Reshaping a minibinder against a DjlA-domain protein

The target is a co-chaperone DjlA N-terminal domain-containing protein from Nostocales.

Target sequence: MSLFDKNVLDSHNQFQDILCPEEAFVAITLAAIASNGHISKEESHHVSGILSRMKLFQSYTNDLLVDMFEKLLNLLRTEGIDTLFRAAQSSLPDNLKESAFALATDMVLSDGDMTTEEQDFLSDLYHCLNINSDMANQIVKVILIKNQGQSVMDD

Starting binder sequence: SLTARERAILEVEERMQRREEDLFGFALLQAAKIVKTLKKGSGPAAKREVDRIVDEYYARKARYLREAAEDRRELERLLGL

Every structure and outcome here is a computational prediction, and none comes from an experiment.

Q: Binder K61, in the second helix, forms a salt bridge with target E70. What does K61R do?

A: Predicted binding is essentially unchanged. Arginine makes the same salt bridge, so either positive side chain appears to serve. The starting design remains the parent, the best design so far, on which each variant is built.

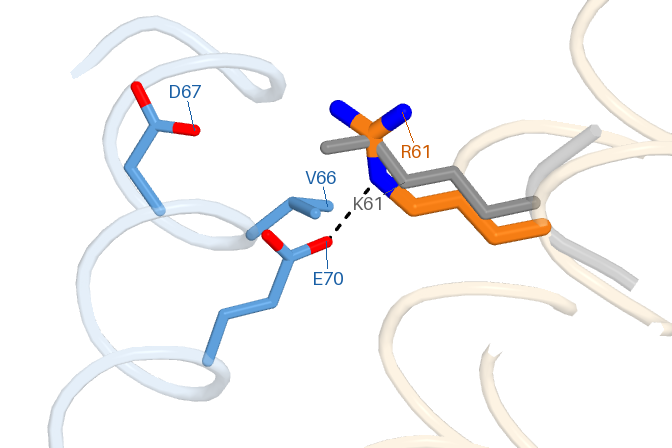
K61R, with the old side chain in gray, the new one in orange and target V66, D67 and E70 in blue. In every panel, a dashed line is a polar contact in that particular model; some don't hold up in repeat predictions, and the text doesn't count them.

Q: In the first helix, binder L38 rests against target L76. How does L38F fare?

A: It is predicted to be neutral and is not kept. The ring meets target I81 instead of L76, plausibly an even trade of hydrophobic contacts.

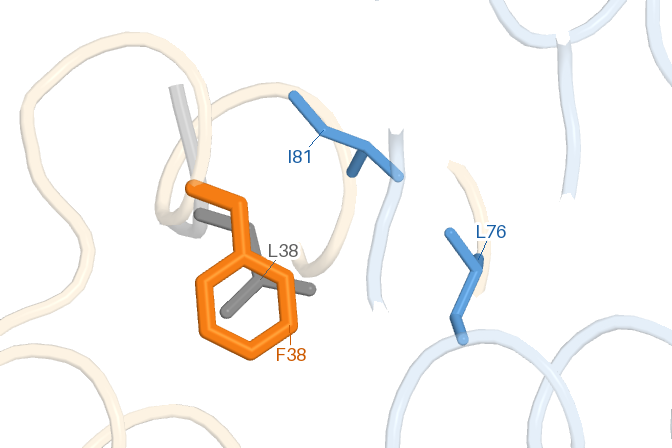
L38F beside target L76 and I81.

Q: Binder Y58 lies against target E70 and hydrogen-bonds to target N74. What follows from Y58N?

A: Predicted binding is greatly reduced. Asparagine makes no stable contact with the target, and binder Y57 loses touch with target L73. Although it can form hydrogen bonds, asparagine is probably too short to reach across here.

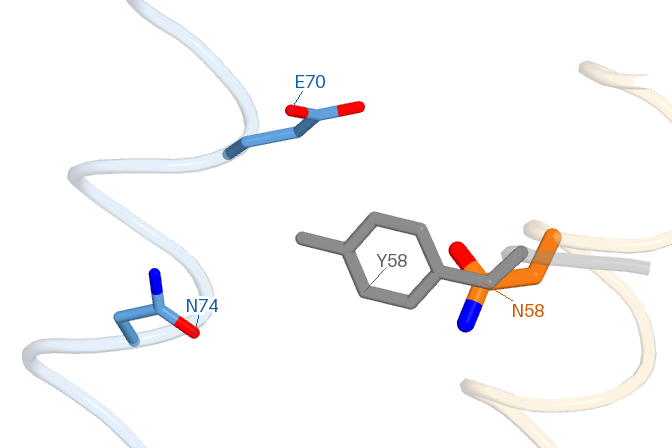
Y58N with target E70 and N74.

Q: Binder V54 touches target R77. What happens when V54L lengthens the side chain?

A: The replacement is predicted to destabilize the complex, so valine stays. Leucine reaches target L73 as well as R77, and binder D51 gains a salt bridge to that arginine. These added contacts do not explain the decline.

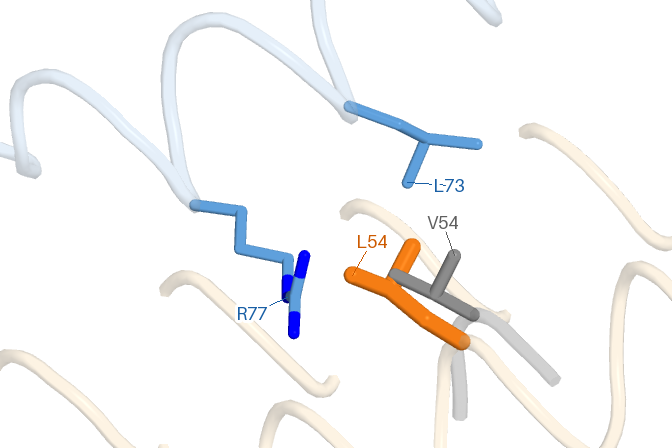
V54L near target L73 and R77.

Q: Binder Y57 hydrogen-bonds to target E70 and lies across both it and target L73. What is the effect of Y57N?

A: It is predicted to be strongly deleterious. Asparagine still touches L73 but loses its hold on E70. Tyrosine likely suits this spot because its ring covers surface while carrying a hydroxyl out to the carboxylate.

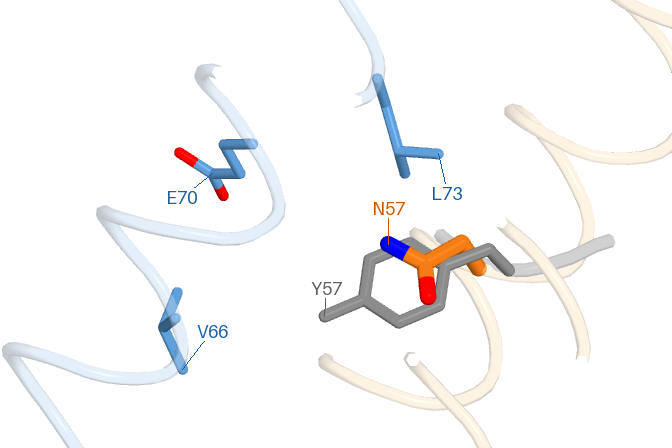
Y57N among target V66, E70 and L73.

Q: Binder A32 sits against target I33 and I39. How does A32V compare?

A: Predicted binding is improved, and this variant becomes the parent. Valine keeps those neighbors and adds target A34, suggesting that it fills the hydrophobic patch more fully. Binder K36 also meets A34, and the backbone of binder G25 gains a hydrogen bond to target S44.

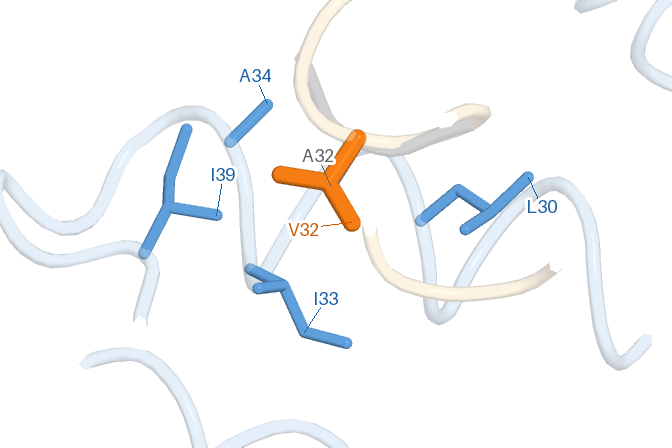
A32V with target L30, I33, A34 and I39.

Q: Binder F24 nestles among target S48, L65, V66 and F69. What does adding a hydroxyl through F24Y do?

A: The predicted effect is neutral, and the parent stands. Tyrosine keeps most of the packing but loses V66, and its hydroxyl finds no hydrogen-bond partner on the target.

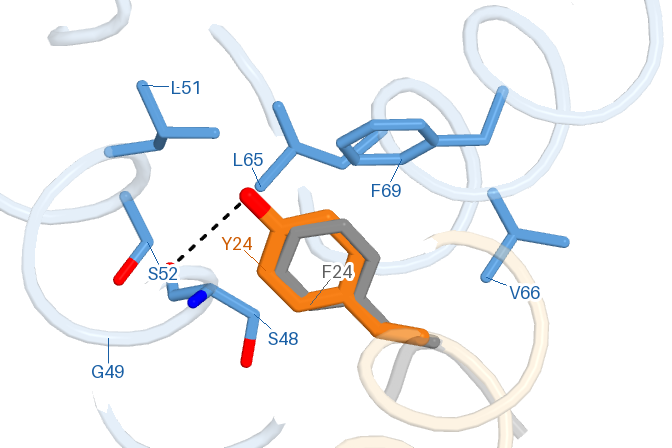
F24Y amid target residues including S48, L65, V66 and F69.

Q: Binder G25 meets the target through its backbone hydrogen bond to S44. What comes of G25A?

A: This replacement is predicted to stabilize the complex, making A32V+G25A the parent. Alanine fits against target S44 and H45, and binder E20 gains a backbone hydrogen bond to target N62. The methyl probably fills a small gap, and alanine's greater helix propensity may help too.

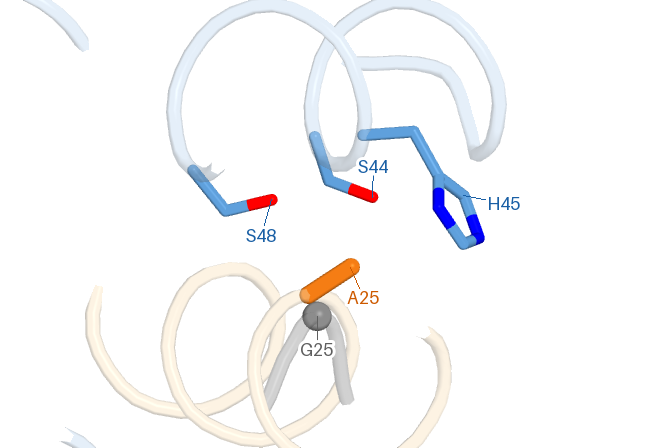
G25A beside target S44, H45 and S48.

Q: In this parent, binder K39 leans on target L3. How does trimming it with K39A turn out?

A: Predicted binding stays about the same, and lysine is retained. Alanine only grazes target I81, which suggests that the long side chain contributes little.

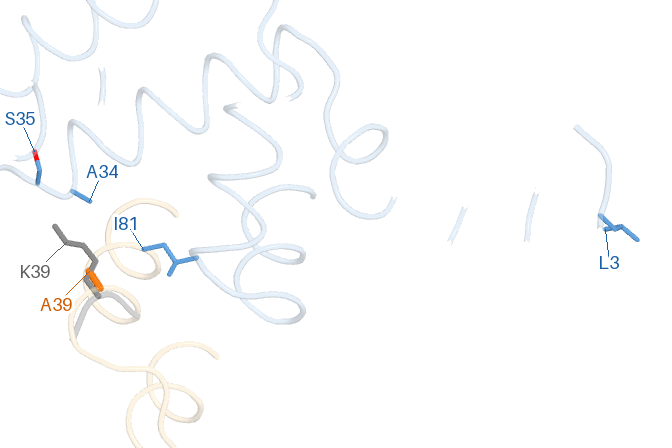
K39A with target L3, A34, S35 and I81.

Q: Binder F24 still contacts target S48, L65, V66 and F69. What happens with F24K?

A: It is predicted to be beneficial, and the parent becomes A32V+G25A+F24K. Lysine keeps those neighbors and adds hydrogen bonds to target S52 and N62. Binder E20 now bonds to N62 through its side chain, as does binder E21. Lysine's hydrocarbon stem apparently stands in for the ring while its amino group reaches the polar rim of the patch.

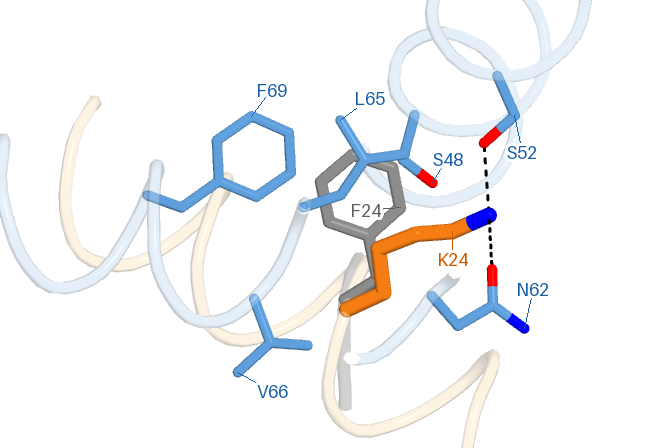
F24K among target S48, S52, N62, L65, V66 and F69.

Q: Binder Y58 now hydrogen-bonds to both target E70 and N74. What does Y58R do?

A: Predicted binding is about unchanged, so tyrosine stays. Arginine loses those bonds and sits near the like charge of target R77, while binder D51 gains a salt bridge to R77 that may compensate. Set beside Y58N, this hints that side-chain size matters more than the particular bonds, though the parents differ.

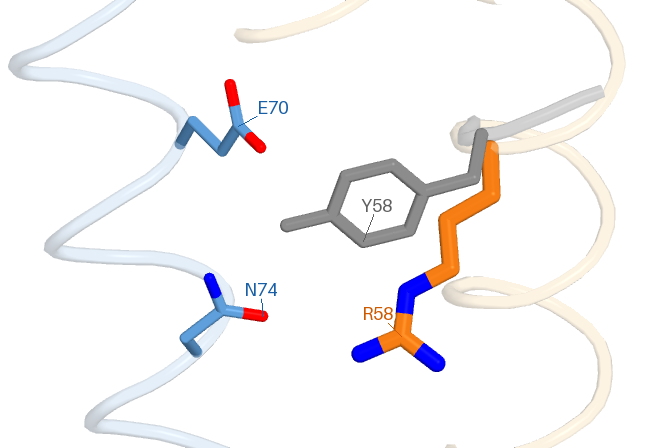
Y58R near target E70 and N74.

Q: Binder K24 runs along target L65, V66 and F69 and hydrogen-bonds to target S52 and N62. How does K24R compare?

A: The swap is predicted to be neutral and is not carried forward. Arginine keeps the packing and the bond to N62, and bonds to target S48 in place of S52. A long stem with a positive, hydrogen-bonding tip seems to be what counts.

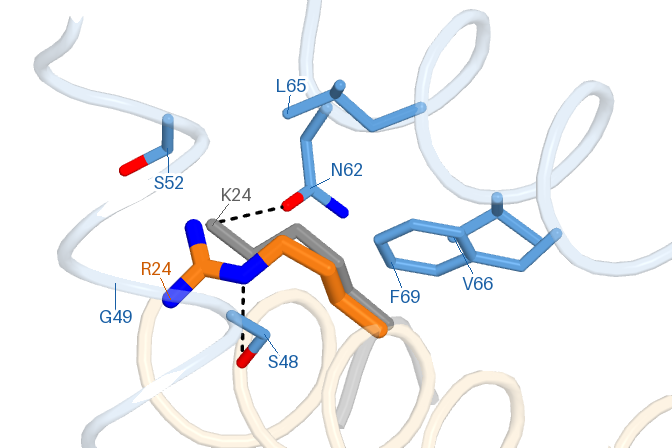
K24R with target residues including S48, S52, N62 and F69.

Q: Binder L29 touches target I39. What is the result of L29F?

A: There is little change in predicted binding, and leucine remains. The ring spreads over target I39, S40, K41 and S44, a reminder that broader contact need not bring a gain.

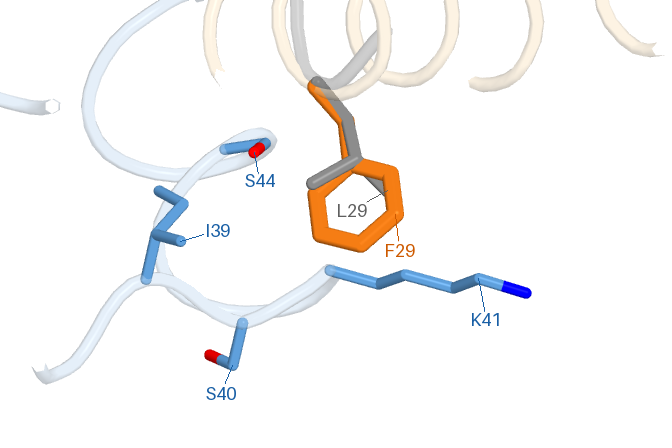
L29F beside target I39, S40, K41 and S44.

Q: Binder A27 abuts target F69. What does the added bulk of A27V do?

A: It is predicted to be neutral, leaving the parent in place. Valine also reaches target E70, and binder L28 and A31 gain packing, but binder L38 parts from target L76. These shifts may cancel out.

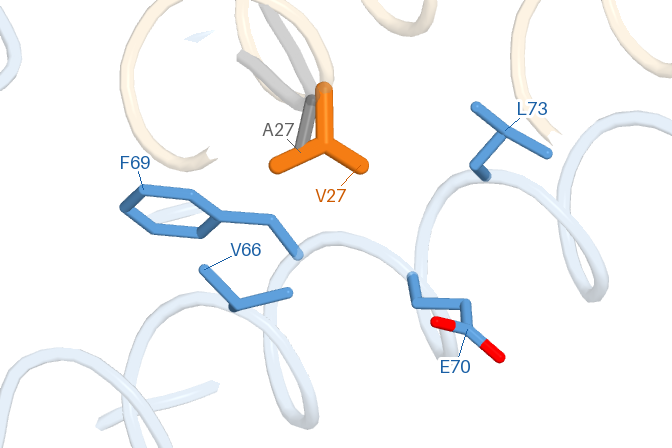
A27V with target V66, F69, E70 and L73.

Q: Binder I34 lies against target L73 and L76. How does I34W fare?

A: Tryptophan is predicted to destabilize the complex severely. It keeps those neighbors and adds target R77, but binder K24, V50 and V54 lose contact with target F69, R77 and L73, respectively. The large ring probably disturbs how both helices sit on the target.

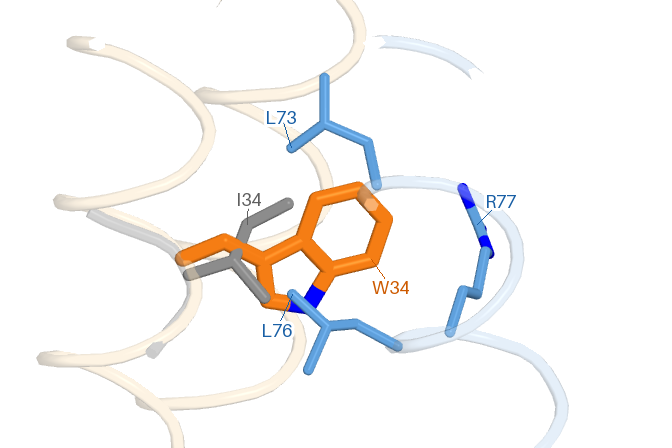
I34W near target L73, L76 and R77.

Q: Binder L29 still rests on target I39. What happens when L29S makes it small and polar?

A: Predicted binding is effectively unchanged, and the parent is kept. Serine only brushes target I39 and S44. Since phenylalanine is also tolerated, this position probably carries little of the interface.

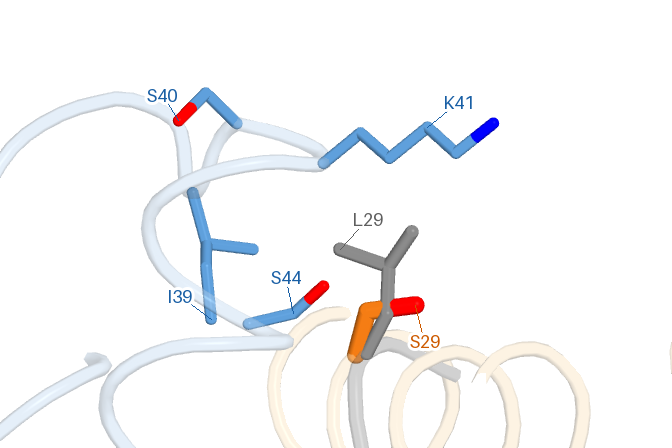
L29S with target I39, S40, K41 and S44.

The best design overall is F24K+G25A+A32V. Its predicted binding is greatly improved over the start, and its interface is modelled with confidence.

Final binder sequence: SLTARERAILEVEERMQRREEDLKAFALLQAVKIVKTLKKGSGPAAKREVDRIVDEYYARKARYLREAAEDRRELERLLGL

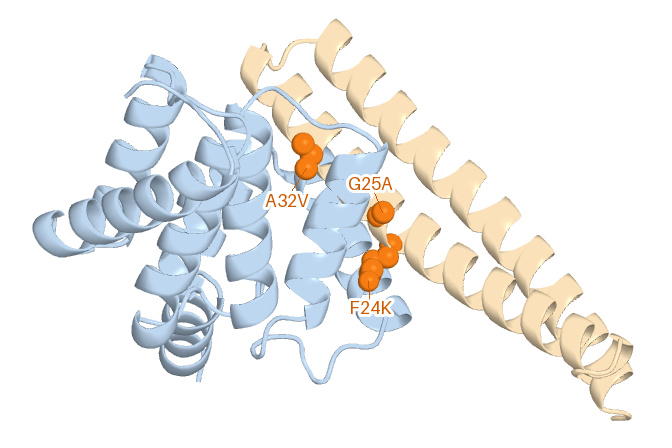
The final complex, with the target in pale blue, the binder in pale orange and binder K24, A25 and V32 as orange spheres.

Against this target, the predictions favor a closely fitted first helix. Binder position 24 does best with lysine or arginine, which can lie along target L65, V66 and F69 while hydrogen-bonding to target N62. Position 25 prefers alanine to glycine against target S44 and H45, and position 32 prefers valine to alanine against target I33, A34 and I39. At position 34, isoleucine suits target L73 and L76.

On the binder's second helix, the predictions favor valine at 54 and, around target E70, tyrosine at 57, a large side chain such as tyrosine or arginine at 58, and either lysine or arginine at 61. Binder positions 27, 29, 38 and 39 tolerate the replacements tried without gaining from them. The changes to avoid are shortening binder Y57 or Y58 to asparagine, enlarging I34 to tryptophan and, less severely, lengthening V54 to leucine.